Recognition of a helical transposase surface by an antibody Fv

The surface covered by this antibody Fv lay on a transposase from Nitrobacteraceae, possibly a single domain of the protein. It comprised two helical stretches and their connecting loop, where methionines and alanines sat among glutamates, an arginine and a histidine.

Target sequence: MRKGRVLTDEIREKIEQLFASMQKPTAAKIARRLSLKENTVYWYALCNGLLSKKPPSYGRKPYQRNGITINPYTPEHDAMLTEMRIAGHGFTAIAEALTERFGIPRNPHSVHNRSIMLAATADESEAA

Starting Fv: VH: EVKLLESGPGLVQPSQTLSLTCTVSGFSLTSYHVSWVRQPPGKGLEWIAAIYYDGNKYYNSALKSRLSINRDTSKSQVFLKMNSLQTEDTAIYFCTRSTPWGFFDYWGPGTMVTVSS VL: DIQMTQSPPSLSASLGDKVTITCQASQDIIVFLAWYQQKPGKAPRQLIRYIKLLDLGTPSRFSGSGSGRDFSFSISNVASEDIASYYCLQDRRLPTFGAGTKLEIK

Modelled complex:
Amino acid sequence: MRKGRVLTDEIREKIEQLFASMQKPTAAKIARRLSLKENTVYWYALCNGLLSKKPPSYGRKPYQRNGITINPYTPEHDAMLTEMRIAGHGFTAIAEALTERFGIPRNPHSVHNRSIMLAATADESEAA
Amino acid sequence: EVKLLESGPGLVQPSQTLSLTCTVSGFSLTSYHVSWVRQPPGKGLEWIAAIYYDGNKYYNSALKSRLSINRDTSKSQVFLKMNSLQTEDTAIYFCTRSTPWGFFDYWGPGTMVTVSS
Amino acid sequence: DIQMTQSPPSLSASLGDKVTITCQASQDIIVFLAWYQQKPGKAPRQLIRYIKLLDLGTPSRFSGSGSGRDFSFSISNVASEDIASYYCLQDRRLPTFGAGTKLEIK
């Protein structure tokens, strides 16, 4: 059962304290300690300057699956997605903007799934 | 760090061709767009041309017939030419950078171009 | 082409005031709106992108809002260093700036 946990002031303070005090803080470690989703802690930390955005370290090429062309997110898609998430735009707005700018159809579910993937694969090498 | 620097002739006569150079450092011309933006004395900002990271070129619709933008990626330089200059082309000319997804994040200091007989 | 109608053309404010500048686009620009500050004799500086995202170094007293075609830029607690001209920019299509707003302190 997923808990729709709203970040209370108490929980936000705990996240910030752990980023300041842990030897090698990561969103994954803090999320596990506080019983939060990693995605939730990662985006909170980016939005509040507790982590720095890093350029994506790799990109994937288009490929075929069952006769359908799959267009993975490029480093440029990830960068724009990240900036718009930090700005507080919703997934629908991000999908529309990515589609407009890059010409590859994206939908809100695709953006959401990519946001989760970015949090899960992030190299969180520095706190801000 | 990221820098852009414009250079140009300063004073030119009507009907002549303006040649401007933007020299960039701290980034690759194959990764970012570069635009030219001008500002007549006491007036607002006007975007006039861009060359994209992929080499595609775009021009202000009202000026397109007089403009040419080019680059030399190995020298980190962007070039703007404007033909058939008029006194109304008197302005400060800026070069500026944008990411592939837009907006102008770094600007040069601008170079003044005066078109006068 | 997309026109940006910016108002007012000038503002006079006292220190500590809140001021608001508006821009209206002739077409929907999604989120492709930025705000620039230009101090006299200087190049423009990007303050805000994606309607409301503060660029690095932009004081938190600056803010942006809006959607679609109608956008606002506000400075709370106006300070003397805010004397400048302010421009909106749309970047959905070929970039176009608003006409600018000159802010003066009385």

Every structure and outcome here came from prediction, and none from a laboratory measurement. Numbering is sequential along each chain. Each round made replacements in the template, the best design up to that point.

At the outset, heavy-chain Trp101 lay against target Glu76, Ala79, Met80, Arg101 and Phe102 and hydrogen-bonded to target Glu83. All three light-chain CDRs reached the target, and light-chain Arg49, in the framework, formed a salt bridge with the same Glu83.

Round 1 introduced light-chain I30R/V31I, and predicted binding was sharply reduced. In CDR-L1, Ile30 had rested on target Glu96, Ala97 and Glu100, and Val31 on target Met84 and His89. An arginine might have been expected to suit the glutamates, but the variant could not be placed reliably, leaving the cause unresolved.

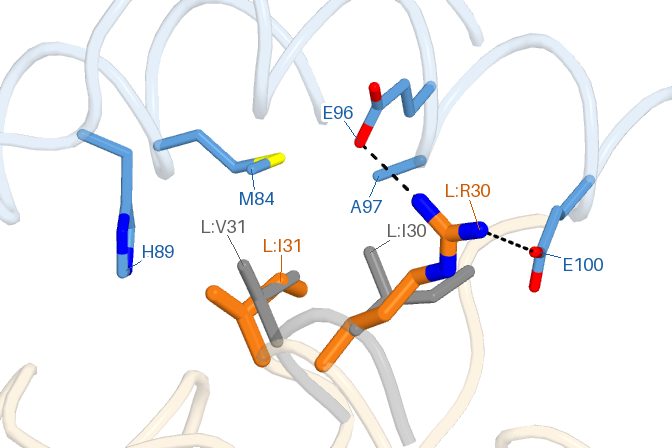
Light-chain I30R/V31I, with old side chains in gray, new ones in orange, and target Met84, His89, Glu96, Ala97 and Glu100 in blue. These views use one predicted model apiece and draw its polar contacts as dashes; only those that persist from model to model count as bonds in the text.

In round 2, light-chain I30D/Y50L/D91Y/R93N gave a large predicted loss. No dependable binding mode emerged. The replacements put an acidic side chain where Ile30 had met target glutamates and removed the CDR-L3 arginine that had paired with target Glu100. Poorer charge complementarity was plausible, although no replacement was tested alone.

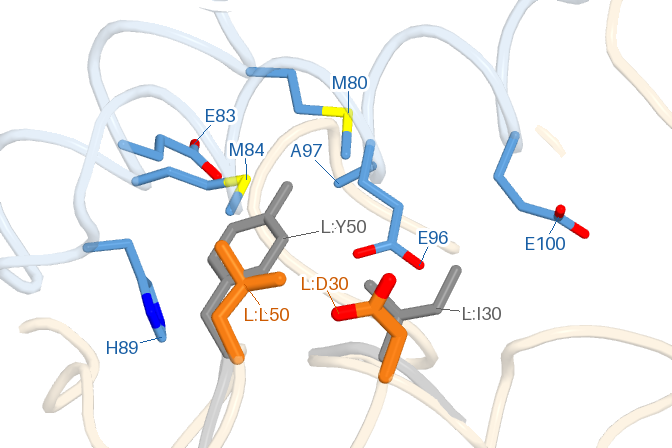
Light-chain I30D/Y50L, overlaid on the template's pose, near target Met80, Glu83, Met84, Glu96 and Glu100.

Heavy-chain P100K with light-chain K52R, in round 3, was predicted to diminish binding greatly. The CDR-H3 proline had touched target Glu76, and the CDR-L2 lysine had lain against target Ala87 and His89. Losing the proline may have loosened its loop, but the modelled complex was too uncertain to show this.

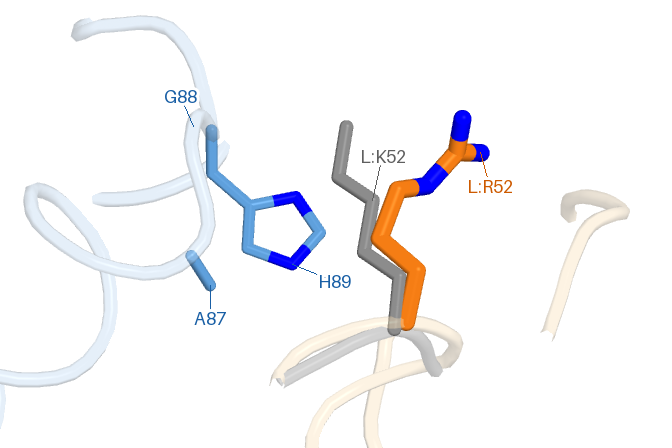
Light-chain K52R, overlaid on the template's pose, beside target Ala87, Gly88 and His89.

Round 4 tried light-chain I30N/L53V, and predicted affinity was lower. Light-chain Leu53 had covered target Glu83, Ile86 and Ala87. Valine is shorter, and asparagine is more polar than isoleucine, so packing on both helices may have suffered, though the new contacts could not be established.

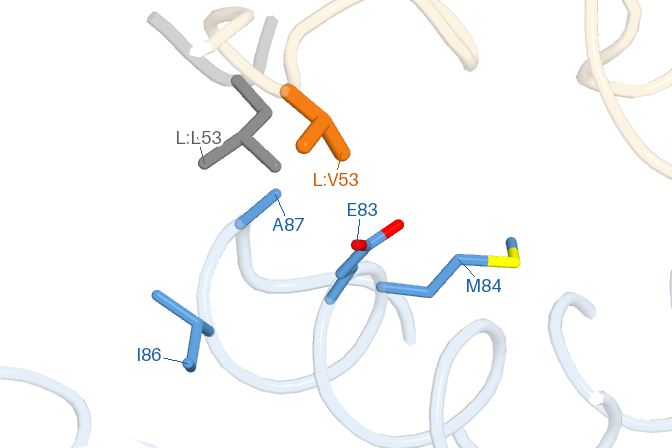
Light-chain L53V beside target Glu83, Met84, Ile86 and Ala87.

Round 5 combined heavy-chain P100I with light-chain I30N/Y50Q/L53E, for a large predicted loss. Light-chain Tyr50 had lain across target Met80, Glu83 and Met84. With no trustworthy pose, one could only infer that polar replacements served this patch poorly, or that the new glutamate was repelled by target Glu83.

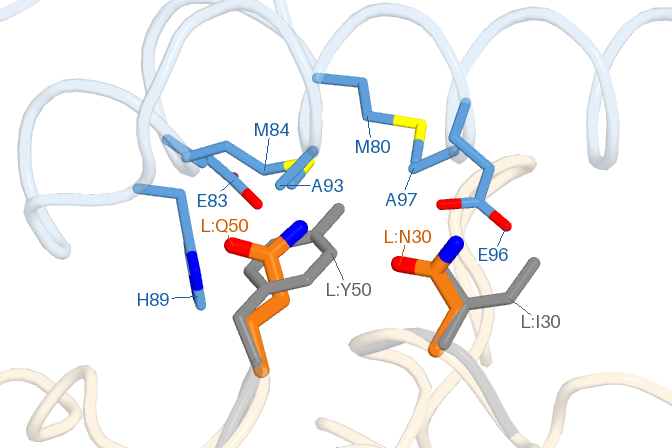
Light-chain I30N/Y50Q, superposed on the template's pose, with target Met80, Glu83, Met84, Glu96 and Ala97.

With light-chain V31Y/F32A/L53F/R92H in round 6, predicted binding was much reduced. Light-chain Phe32 had spanned the helices, touching target Met80, Ala97, Glu100 and Arg101, while light-chain Arg92 had paired with target Glu100. Removing the ring and the charge while enlarging other side chains offered several possible reasons why the Fv found no settled position.

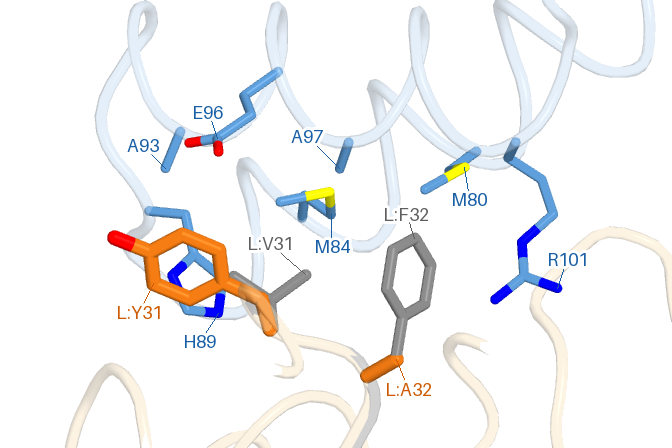
Light-chain V31Y/F32A, superposed on the template's pose, among target Met80, Met84, His89, Ala97 and Arg101.

Round 7 paired heavy-chain T99Y with light-chain Y50L, and predicted binding was improved. The leucine gave up target Met80 but kept the packing on Glu83 and Met84 and the backbone hydrogen bond to His89. Heavy-chain Tyr99 grazed target Glu83, whereas the threonine had made no lasting contact. Nearby, heavy-chain Trp101 gained packing on target Glu83 and light-chain Ile51 on target His89, although light-chain Asp28 approached the like-charged target Glu96. The interface may have settled more snugly overall. Both replacements entered the template.

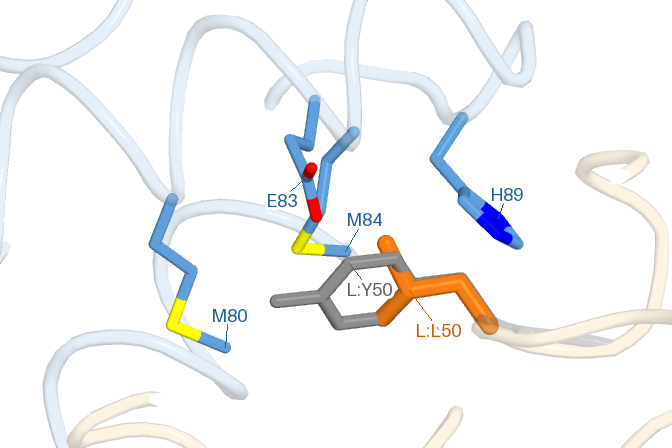
Light-chain Y50L with target Met80, Glu83, Met84 and His89.

In round 8, heavy-chain S31T/W101T with light-chain L50Y/K52R left predicted affinity far lower. Threonine could hardly fill the space of the tryptophan, which had reached from target Glu76 to Phe102. That was a likely cost, but the placement was unreliable and the other replacements, including the return to light-chain Tyr50, could have contributed.

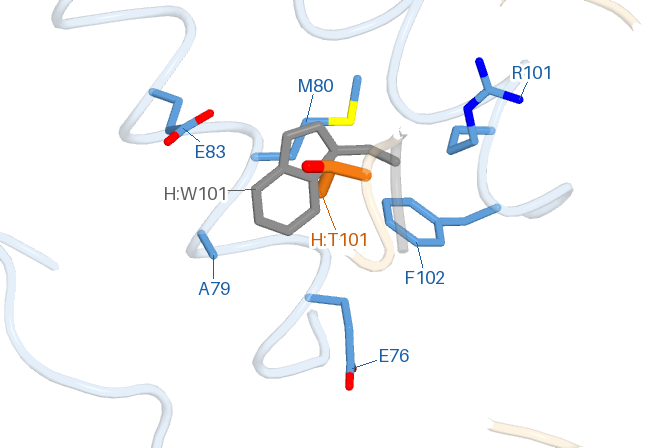
Heavy-chain W101T, overlaid on the template's pose, among target Glu76, Ala79, Met80, Glu83, Arg101 and Phe102.

Light-chain F32H/I51F/R92K/R93W followed in round 9 and was predicted to diminish binding severely. Light-chain Arg92 and Arg93 had both formed salt bridges with target Glu100. Lysine preserved the charge but tryptophan did not, and histidine offered target Met80 a more polar ring than phenylalanine had. No clear pose was available to distinguish these effects.

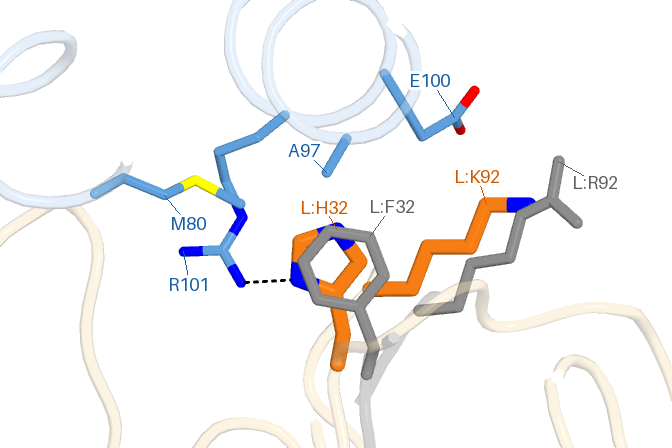
Light-chain F32H/R92K near target Met80, Ala97, Glu100 and Arg101.

Round 10 brought heavy-chain W101Y and light-chain K52N, and with them a predicted gain. The tyrosine covered less surface than tryptophan but retained the packing on target Met80, the hydrogen bond to Glu83 and the backbone hydrogen bond to Arg101. Where the lysine had simply leaned on target Gly88 and His89, asparagine hydrogen-bonded to His89 and the backbone of Ala87. Its short amide seemed well matched to this loop, though the credit could not be divided. Both were carried forward.

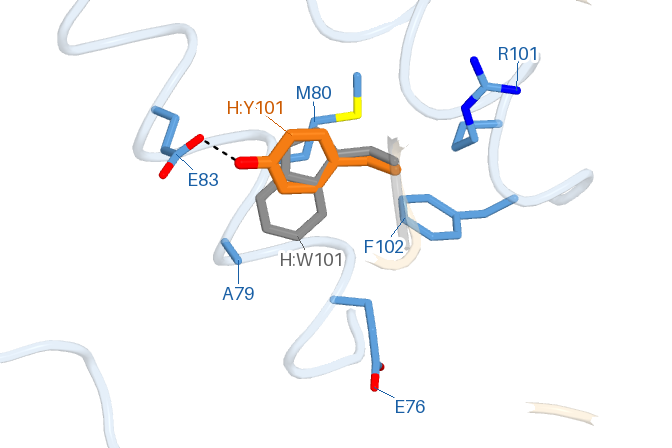
Heavy-chain W101Y among target Glu76, Ala79, Met80, Glu83, Arg101 and Phe102.

Heavy-chain Y101R and light-chain F32I, in round 11, greatly reduced predicted binding. Both aromatic rings had lain on target Met80, and without them the complex was poorly defined. The new arginine may also have been unwelcome so near target Arg101.

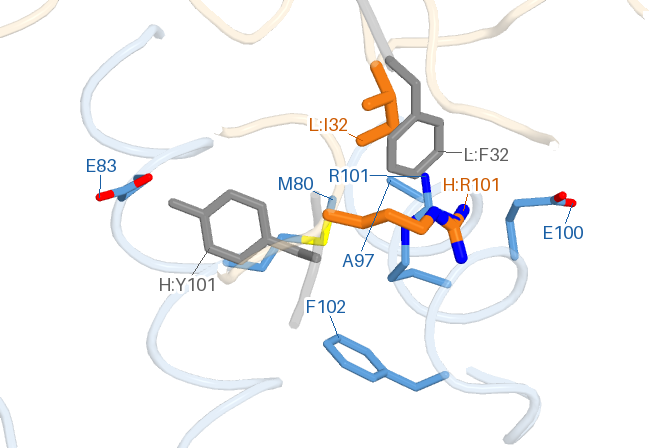
Heavy-chain Y101R and light-chain F32I, superposed on the template's pose, with target Met80, Glu83, Glu100 and Arg101.

Round 12 tested heavy-chain Y52W with light-chain I30L, and predicted binding was essentially unchanged. The CDR-H2 tryptophan brushed target Arg101, where the tyrosine had made no steady contact, while the leucine kept target Glu96 and Glu100 but lost Ala97. These small shifts apparently mattered little or cancelled, and the template stayed as it was.

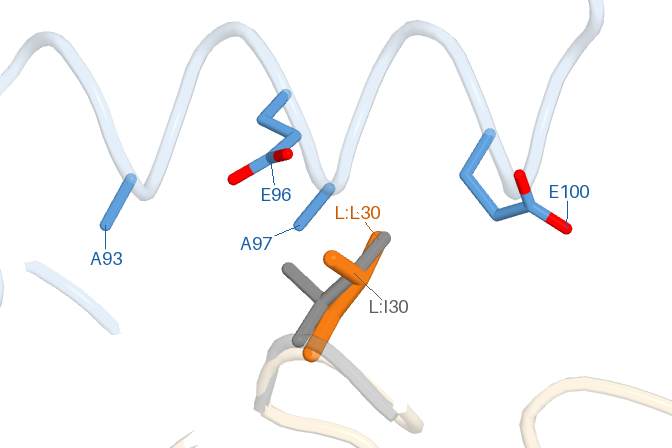
Light-chain I30L beside target Ala93, Glu96, Ala97 and Glu100.

In round 13, heavy-chain Y101G with light-chain L50Y/N52K/R92L produced a large predicted loss. Glycine only skimmed target Met80, Arg101 and Phe102, lysine lacked the asparagine's hydrogen bonds to the target loop, and leucine touched target Glu100 without a salt bridge. Light-chain Phe32 also slipped off that glutamate. Light-chain Tyr50 regained target Met80 and heavy-chain Tyr99 took up a hydrogen bond to target Glu83, but these evidently did not compensate.

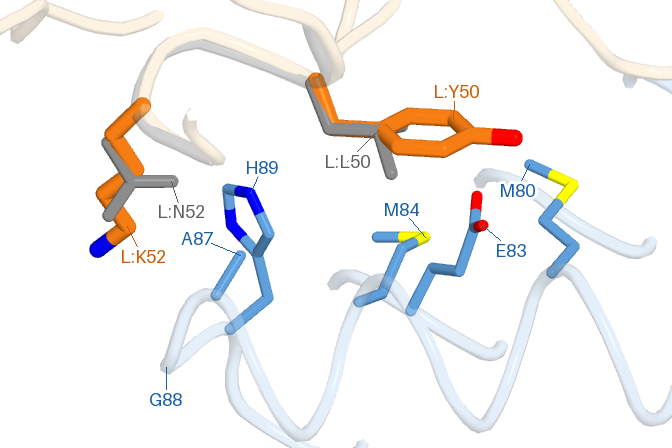
Light-chain L50Y/N52K with target Met80, Glu83, Met84, Ala87, Gly88 and His89.

Round 14 combined heavy-chain Y52W/D54S with light-chain I30L/D55H and was predicted to boost binding. The tryptophan again brushed target Arg101, and the leucine now touched only target Glu100. Since that pair had been neutral in round 12, the difference pointed to the aspartate replacements, at least in this combination. Neither position made steady contact before or after, so contacts did not explain the gain. Removing negative charge may have eased longer-range repulsion from the glutamate-rich site. All four joined the template.

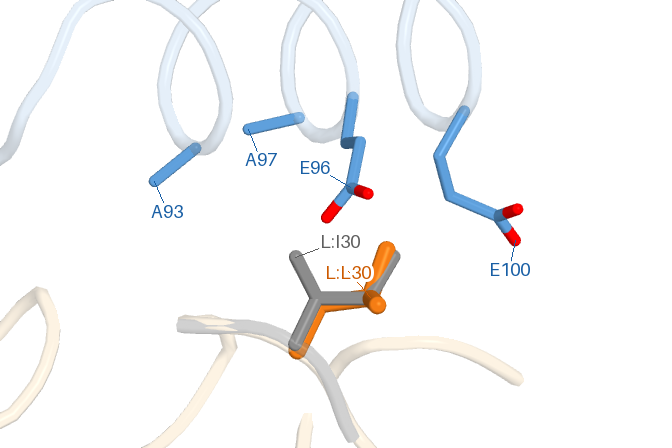
Light-chain I30L near target Ala93, Glu96, Ala97 and Glu100.

With light-chain L50T/D91A in round 15, predicted affinity was much lower. Both positions kept their backbone hydrogen bonds, to target His89 and Arg101 respectively, and heavy-chain Tyr101 gained contact with target Ala79. Threonine, however, lost the leucine's packing on target Glu83 and Met84. This was the most visible cost, although light-chain Asp91 might also have helped to shape its loop. Neither replacement was kept.

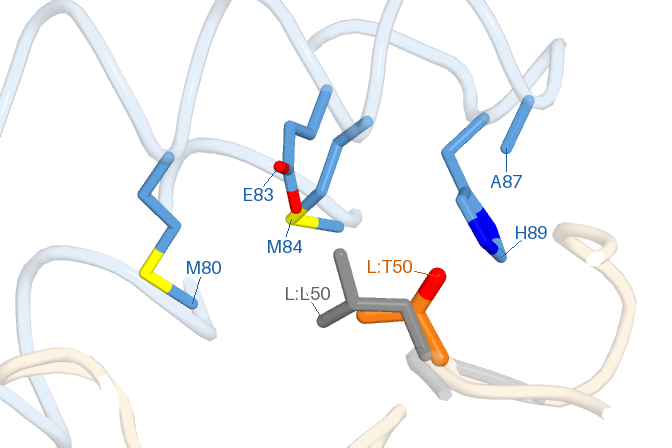
Light-chain L50T with target Met80, Glu83, Met84, Ala87 and His89.

The best design was therefore that of round 14, carrying heavy-chain Y52W/D54S/T99Y/W101Y and light-chain I30L/Y50L/K52N/D55H. Its interface was modelled with confidence, and its predicted binding was greatly improved over the start.

Final Fv: VH: EVKLLESGPGLVQPSQTLSLTCTVSGFSLTSYHVSWVRQPPGKGLEWIAAIWYSGNKYYNSALKSRLSINRDTSKSQVFLKMNSLQTEDTAIYFCTRSYPYGFFDYWGPGTMVTVSS VL: DIQMTQSPPSLSASLGDKVTITCQASQDILVFLAWYQQKPGKAPRQLIRLINLLHLGTPSRFSGSGSGRDFSFSISNVASEDIASYYCLQDRRLPTFGAGTKLEIK

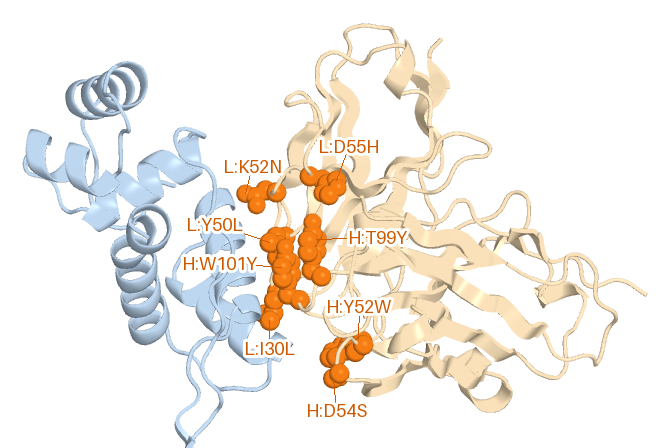
The whole final complex, with the target in pale blue, the Fv in pale orange and side chains that differ from the start as orange spheres.

On this target, the predictions favored aromatic rings at heavy-chain 101 and light-chain 32 over target Met80, with tyrosine sufficient at the former to hydrogen-bond to target Glu83. They favored leucine at light-chain 50 against target Glu83 and Met84, and a short amide at light-chain 52 for target Ala87 and His89, although each arrived with a partner replacement. Around this core, the best design kept light-chain Arg49 for target Glu83 and light-chain Arg92 and Arg93 for target Glu100, and it shed aspartates outside the contact area.

The changes to avoid, all inferred from combined replacements, were stripping away the central rings, giving up the salt bridges to target Glu100, and putting charged or polar side chains in place of the packing residues at light-chain 30, 50 and 53. Overall, the predictions preferred a binder that covered the methionines with nonpolar surface, offered hydrogen bonds to the loop and brought little negative charge toward the glutamates.